# Side-chain substitutions in a minibinder against a SnoaL-like protein

The target is a SnoaL-like domain-containing protein from Actinomycetes, or possibly one domain of it: MDEKSVTELVGRYIAIWNESDDRARRALLDDVFTPGATYVDPNTAAEGAPAIDRYIAAAQRNFGGMSFTFGEVLTHHDAVHFAWQVGPAGGAPVVGGFDVAWLDGGRIARLYGFFTGC

The starting design is a minibinder of 94 residues: REIARRLRESVDDPDARAFLREVERQLDRAERRRAPSSQITWIAFQVVGDLAPDPRYTEGAFDAAVGILREFGAYTPELERVLREQADRLAAQS

A model of the two together, with the target as the first chain:
Amino acid sequence: MDEKSVTELVGRYIAIWNESDDRARRALLDDVFTPGATYVDPNTAAEGAPAIDRYIAAAQRNFGGMSFTFGEVLTHHDAVHFAWQVGPAGGAPVVGGFDVAWLDGGRIARLYGFFTGC
Amino acid sequence: REIARRLRESVDDPDARAFLREVERQLDRAERRRAPSSQITWIAFQVVGDLAPDPRYTEGAFDAAVGILREFGAYTPELERVLREQADRLAAQS
């Protein structure tokens, strides 16, 4: 995939975290992730769409009224790195991190989330 | 961990107790791995997010979340204000 297409994929991935309608969120997730994809961060290891969706839905509640955003996207072959943040609109982020993902057929097959300091 | 354990001991709802046991495990791992402050903050918002909707637990969850931030050196007055707002929002929505 070219750099623009990867950036658009990351944008759709972040949109999952901002989509509160359960049906719409699941449709985005199915579009972005491969069947059987894995999501891992320090707090969870989720395999497959239902588990990933449940984790994201809980995070939306925890950070309700805030928005997830992303920063610079870097890509090398099928590997992707991007920064992300969540916080109140117009305010400073409360949490930040970065993800590393492996792509398969233009979808995310494996994603590893990391948190940063401050 | 200590603060989450104390809240868990004061809670009689089995689902809330199971959640808090997992929080204790997350905090134990975070301490051993010297986790970055955003990881600690994520856990603090988890505590409020899961427990604040139940009015029996709203204030205890808020106090526990702030306590977690203080214990791990991640506390700021701004994070406390945001946690307060989140607790209030979740309580009002339930």

The binder meets the site mainly through helices 3 and 5. On helix 3, Trp42 sits in an aromatic pocket that includes target Trp17, Tyr55, Phe63, Phe68 and Trp84, while Ser38 hydrogen-bonds to the target backbone at Gly96 and Thr116. Helix 5 runs past target Val94 and the stretch from Arg61 to Met66.

All structures and binding changes described here are a computational model's predictions, not experimental observations. Each step alters the current lead, meaning the best binder so far, and is judged against it.

Step 1. Ser38Trp makes predicted affinity fall sharply. The small serine on helix 3 fits against target Val95 and Phe115 and hydrogen-bonds to the backbone of Gly96 and Thr116. Tryptophan has no hydroxyl and probably far too much bulk for this spot, although the variant cannot be placed reliably enough to tell. The starting design remains the current lead.

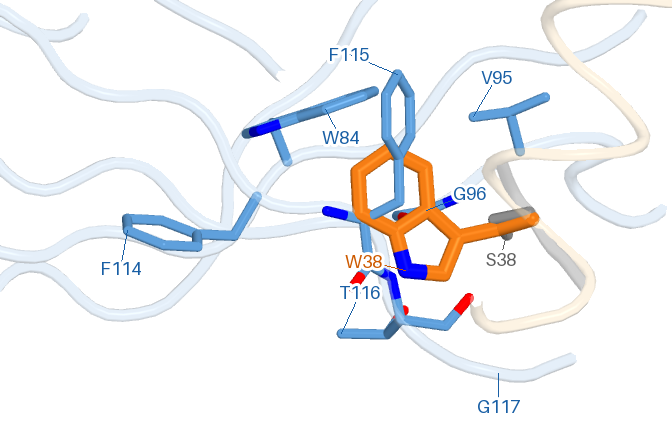
Ser38Trp laid onto the earlier pose near target Val95, Gly96, Phe115 and Thr116, with the old side chain gray, the new one orange and target residues blue. In every panel, a dashed line is a polar contact in that particular model; a bond that most other predictions lack is treated as absent in the text.

Step 2. Arg89Leu is predicted to be neutral and is not kept. The arginine on helix 5 lies against target Gly64 and hydrogen-bonds to its backbone, whereas leucine only grazes it. Other binder contacts with target Arg61 and Met66 also lapse, which suggests that these interactions contribute little overall.

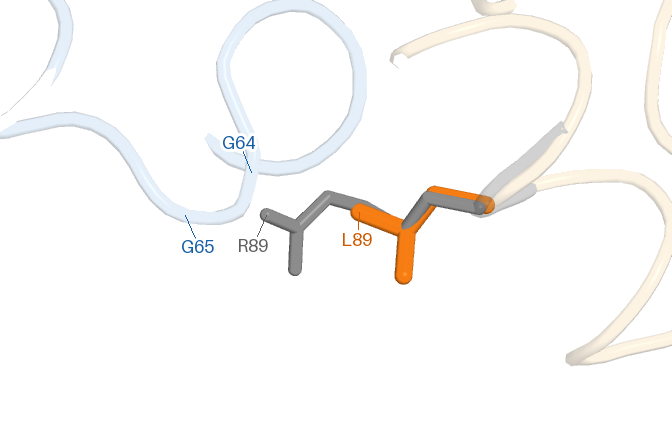
Arg89Leu beside target Gly64 and Gly65.

Step 3. With Gly49Asp, predicted affinity falls. The backbone of this helix 3 glycine hydrogen-bonds to target Arg61. An aspartate might seem a natural partner for that arginine, but the binder is modelled in a different orientation, with the new side chain's residue hydrogen-bonded to target Trp102. The original arrangement may lack room for it, and glycine stays.

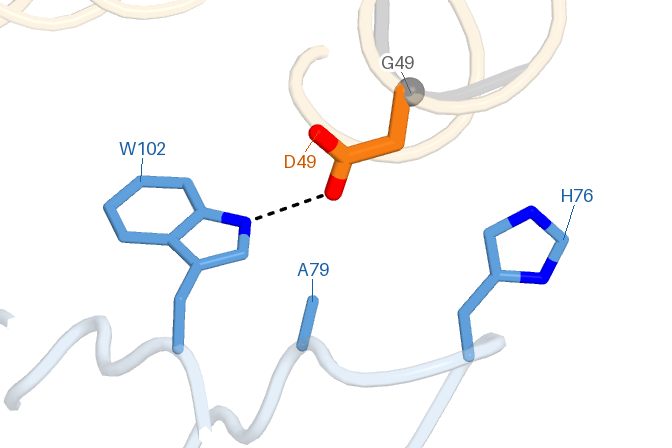
Gly49Asp near target His76, Ala79 and Trp102, with the old binder laid onto the new pose.

Step 4. Gln86Tyr is predicted to be severely damaging. From helix 5, the glutamine hydrogen-bonds to the backbone of target Asn62 and Gly64 and touches Met66. No dependable complex emerges with tyrosine, perhaps because a rigid ring cannot meet that backbone as a slim, flexible amide does.

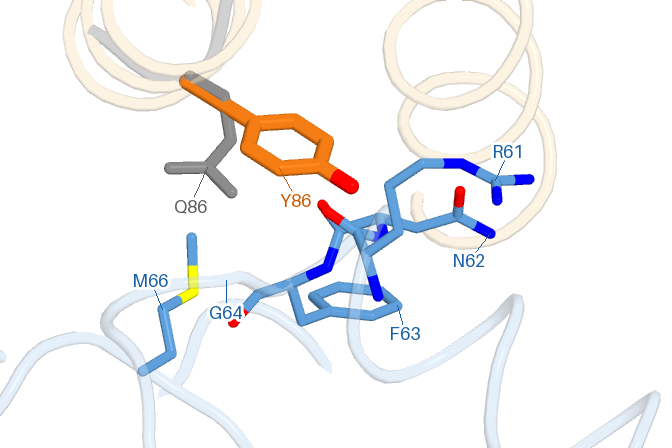
Gln86Tyr laid onto the earlier pose, beside target Asn62, Gly64 and Met66.

Step 5. Trp42Phe is predicted to be beneficial and gives the new current lead. Tryptophan reaches across the aromatic pocket and hydrogen-bonds to target Tyr55. Phenylalanine keeps target Phe63, Val95 and Phe115 and adds Asn43, but gives up the rest. Binder Gln26 also loses target Asn43, and binder Gly49 its bond to target Arg61. A phenyl ring suits this nonpolar setting, yet the contacts do not explain the gain.

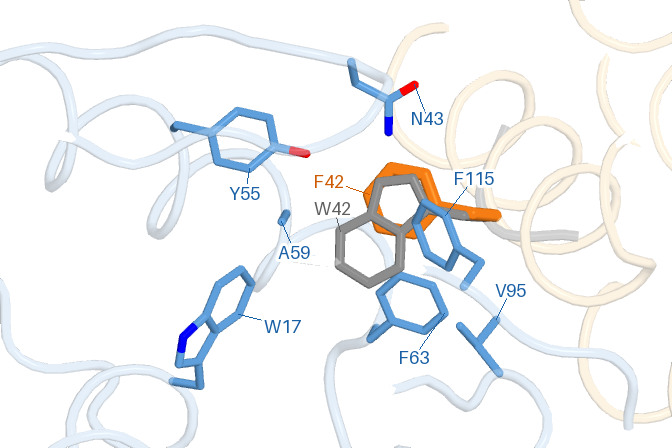
Trp42Phe among target Trp17, Asn43, Tyr55, Phe63, Val95 and Phe115.

Step 6. Gly49Tyr brings a steep fall in predicted affinity. In the current lead, the glycine makes only glancing contact with target Asn62, and the tyrosine variant has no trustworthy placement. Sparse contact need not mean spare room: glycine may be what lets helix 3 approach the target closely.

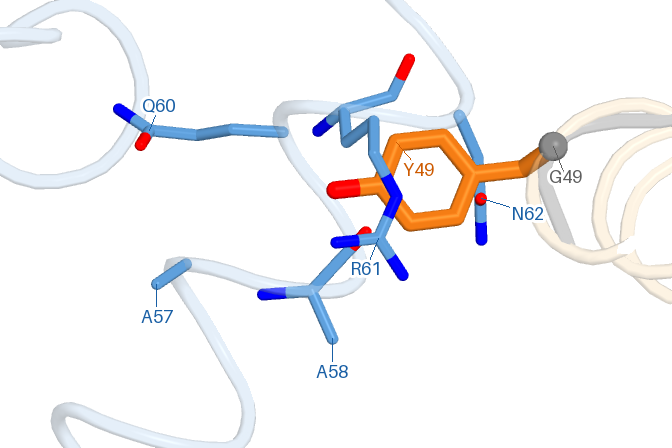
Gly49Tyr laid onto the earlier pose, near target Ala58, Arg61 and Asn62.

Step 7. Val82Leu is predicted to be tolerated, with no clear gain, so valine stays. On helix 5, valine touches target Met66, Pro88 and Val94, and leucine keeps Met66 and Pro88 but loses Val94. Nearby, binder Phe45 also loses target Val94, and binder Gln86 trades its bond to target Asn62 for contact with Gly64. The patch seems to accept either aliphatic shape.

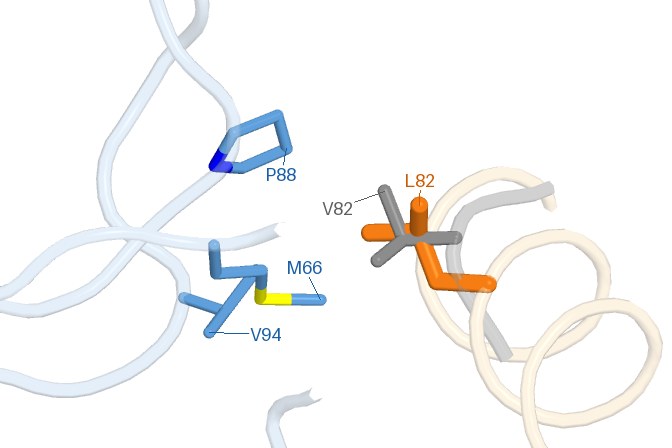
Val82Leu against target Met66, Pro88 and Val94.

Step 8. Phe45Asp is predicted to be strongly deleterious. This helix 3 ring rests on a hydrophobic surface formed by target Phe63, Met66 and Val94. With aspartate, the model finds no convincing way to bind. A likely cause is the loss of nonpolar contact, together with the cost of burying an unpaired charge.

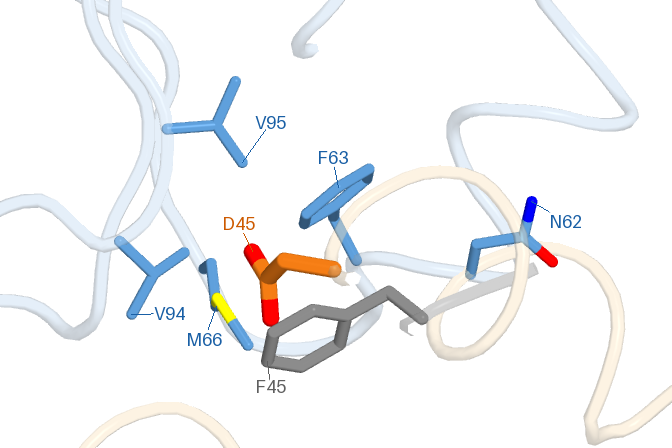
Phe45Asp laid onto the earlier pose, facing target Phe63, Met66 and Val94.

Step 9. Ser38Thr lowers predicted affinity and is set aside. Threonine preserves the hydrogen bonds to target Gly96 and Thr116 and the contact with Val95, but leans toward Thr116 and Cys118 in place of Phe115. Binder Val82 also loses target Met66. The space appears so tight that even an added methyl group carries a cost.

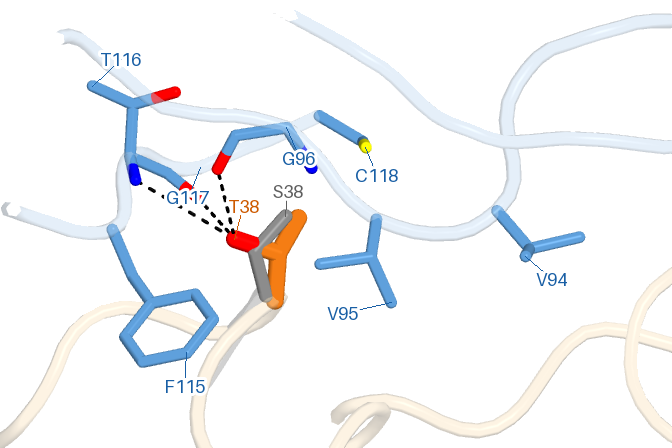
Ser38Thr with target Val95, Gly96, Phe115, Thr116 and Cys118.

Step 10. Phe45Ile is predicted to be damaging. Isoleucine touches target Asn62 and Phe63 but misses Met66 and Val94, which the ring reaches. Binder Phe42 loses target Val95 as well, and binder Val82 loses target Met66. Hydrophobicity alone seems insufficient here, and the reach and flat face of phenylalanine probably matter too.

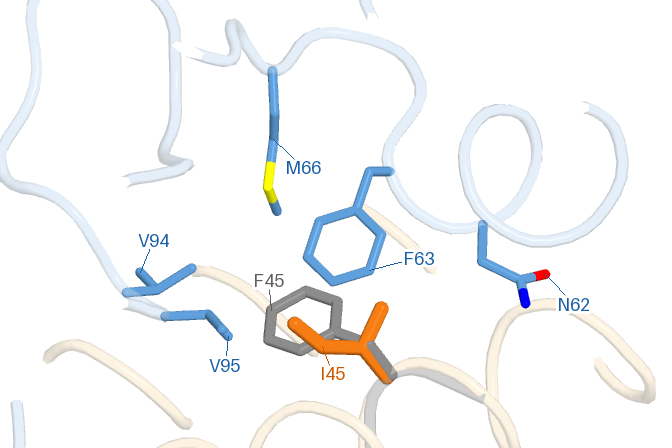
Phe45Ile beside target Asn62, Phe63, Met66 and Val94.

Step 11. Ser38Leu, Phe45Trp and Arg89Met come together, and predicted affinity falls a long way. The original residues lie by target Gly96, Phe63 and Gly64 respectively, but the variant is modelled on a different surface. Binder Leu38 now meets a patch including target Leu74, Phe82 and Phe98; binder Trp45 meets target His81, Val100 and Trp102; and binder Met89 meets target Arg110. Steps 1 and 9 cast suspicion on position 38, but the effects cannot be separated.

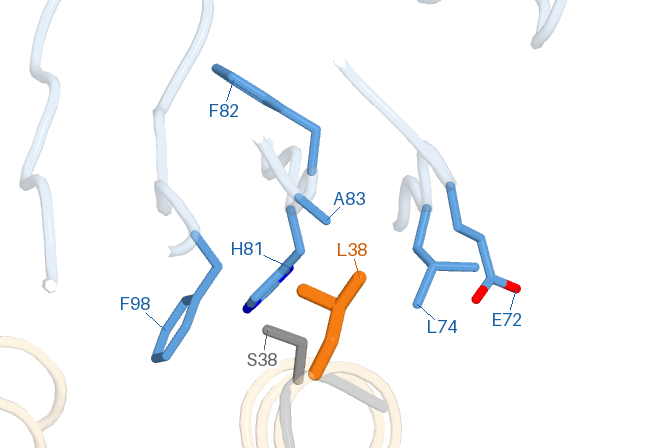
Ser38Leu near target Leu74, His81, Phe82 and Phe98, with the old binder laid onto the new pose.

Step 12. Gln46Phe is predicted to be highly deleterious. The glutamine, on helix 3, only brushes target Asn62, yet replacing it leaves the binder's position uncertain. So faint a contact does not explain a loss this large, though a rigid ring might crowd the pocket's rim.

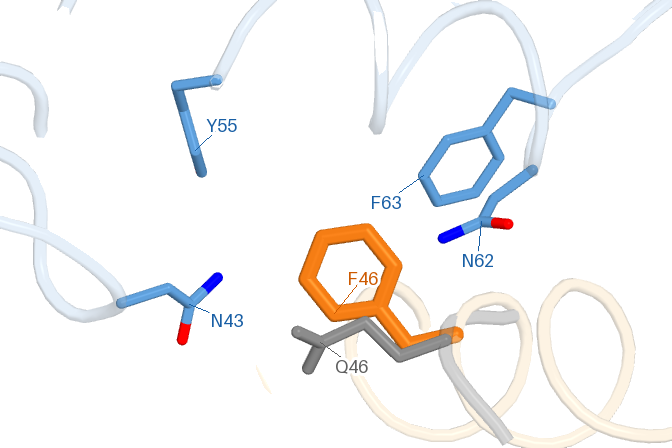
Gln46Phe near target Asn43, Tyr55, Asn62 and Phe63.

Step 13. With Phe42Trp, Asp50Gly and Glu78Arg combined, predicted affinity rises, and all three enter the current lead. The restored tryptophan reaches target Trp17, Ala59, Phe68 and Trp84, which phenylalanine does not. Binder position 50, on helix 3, skims target Asn62 both before and after. On helix 5, a glutamate with no lasting contact gives way to an arginine that lies against target Ala92 and hydrogen-bonds to the backbone of Ala92 and Pro93. Arginine's long side chain suits exposed carbonyls, but no single substitution can take the credit, and step 5 favors phenylalanine when position 42 changes alone.

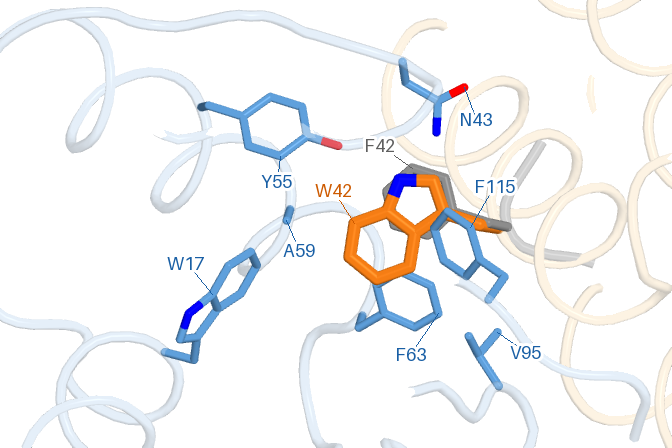
Phe42Trp among target Trp17, Tyr55, Ala59, Phe63 and Phe115.

Step 14. Gln39Lys causes a large fall in predicted affinity. The helix 3 glutamine nestles against target Pro42 and Phe115, while the lysine variant yields no credible complex. A positive charge may be poorly accommodated against these nonpolar rings, where a neutral amide fits.

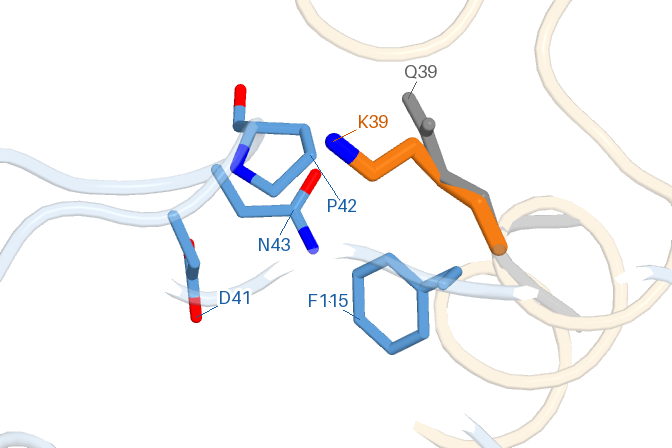
Gln39Lys laid onto the earlier pose, near target Asp41, Pro42, Asn43 and Phe115.

Step 15. The combination of Ser38Ala, Gly49Gln and Gln86Ile is predicted to be very damaging. It removes the serine hydroxyl beside target Gly96 and Thr116, adds bulk near target Asn62, and deletes the amide that bonds to the target backbone at Asn62 and Gly64. The resulting structure is too uncertain to interpret, and any or all of these changes could be responsible.

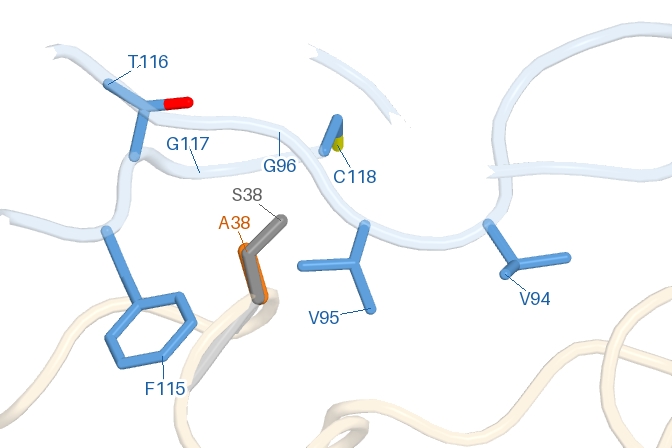
Ser38Ala laid onto the earlier pose, beside target Val95, Gly96, Phe115 and Thr116.

Step 16. Val82Phe is predicted to be advantageous and is carried forward. Valine at this stage touches only target Val94, whereas phenylalanine spans Met66, Pro88 and Val94. The ring plausibly covers this hydrophobic patch more fully than valine or the leucine of step 7. Elsewhere, binder Trp42 regains its hydrogen bond to target Tyr55, and binder Gln26 gains one to the backbone of target Asn43. Binder Phe45, Arg78 and Gln86 lose their respective contacts with target Val94, Pro93 and Met66.

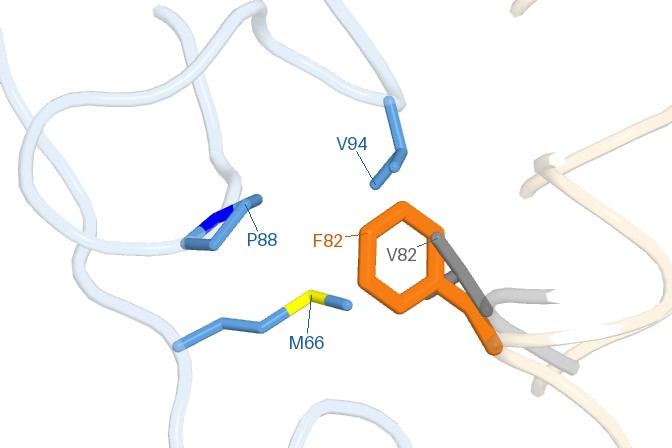
Val82Phe against target Met66, Pro88 and Val94.

Step 17. After Gln39Phe, predicted affinity falls, so glutamine is retained. Both side chains lie against target Pro42 and Phe115. Binder Trp42 loses its bond to target Tyr55 but gains contact with Val95, binder Gln26 rearranges against target Asn43, and binder Ser37 bonds to the backbone of target Cys118. This mixed exchange offers no clear explanation.

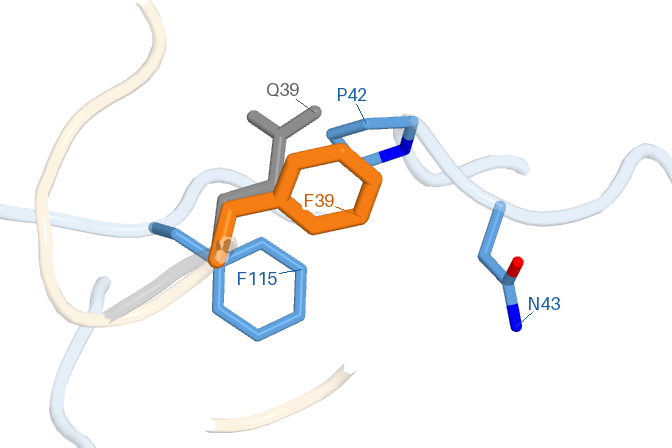
Gln39Phe beside target Pro42, Asn43 and Phe115.

Step 18. Gly49Leu is predicted to be severely deleterious. Glycine sits at the edge of target Asn62, and with leucine the binder cannot be positioned with any certainty. Acidic, aromatic and aliphatic replacements have now each fared worse, which points to a shortage of space more than to any particular chemistry.

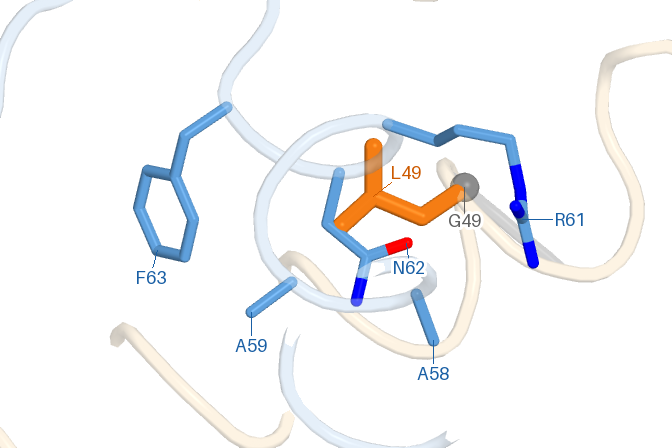
Gly49Leu laid onto the earlier pose, near target Ala58, Arg61 and Asn62.

Step 19. With Pro36Tyr, predicted affinity falls heavily. The proline, in the loop before helix 3, rests against target Phe115 and Thr116, and no reliable arrangement is found for tyrosine. Proline's compact ring and restricted backbone may help to seat nearby binder Ser38.

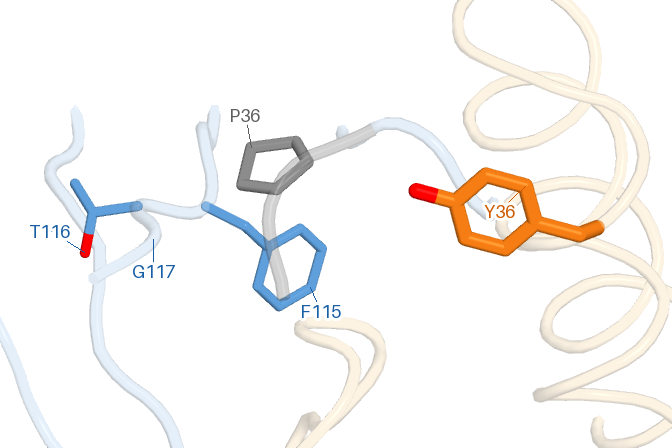
Pro36Tyr laid onto the earlier pose, beside target Phe115, Thr116 and Gly117.

The best design overall comes from step 16, and its predicted affinity is far above that of the start. It carries Asp50Gly, Glu78Arg and Val82Phe, with position 42 back at tryptophan.

Its sequence is: REIARRLRESVDDPDARAFLREVERQLDRAERRRAPSSQITWIAFQVVGGLAPDPRYTEGAFDAAVGILREFGAYTPRLERFLREQADRLAAQS

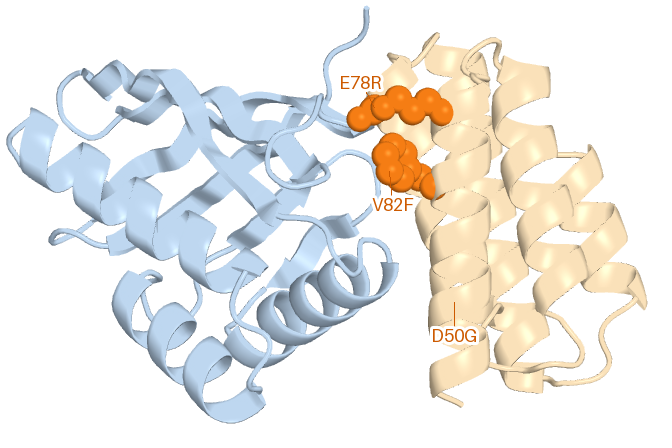
The final complex, with the target pale blue, the binder pale orange and the side chains that differ from the start as orange spheres.

For this target, the predictions favor an aromatic core on binder helix 3. Position 42 occupies the pocket around target Phe63, with tryptophan in the best design, although phenylalanine does better in the only isolated comparison. Binder position 45 prefers phenylalanine to a branched or charged residue. Around that core, the favored binder residues are proline at 36, a small serine at 38 to bond with the target backbone, neutral glutamines at 39 and 46, and glycine at 49.

On binder helix 5, the predictions favor phenylalanine at 82, covering target Met66, Pro88 and Val94, and glutamine at 86, bonding to the backbone of target Gly64. Binder Arg78 and, on helix 3, Gly50 are supported only as part of a combination, while position 89 tolerates leucine. The changes to avoid in the binder are added bulk at 38 or 49, aromatic rings at 36, 39, 46 or 86, lysine at 39 and aspartate at 45.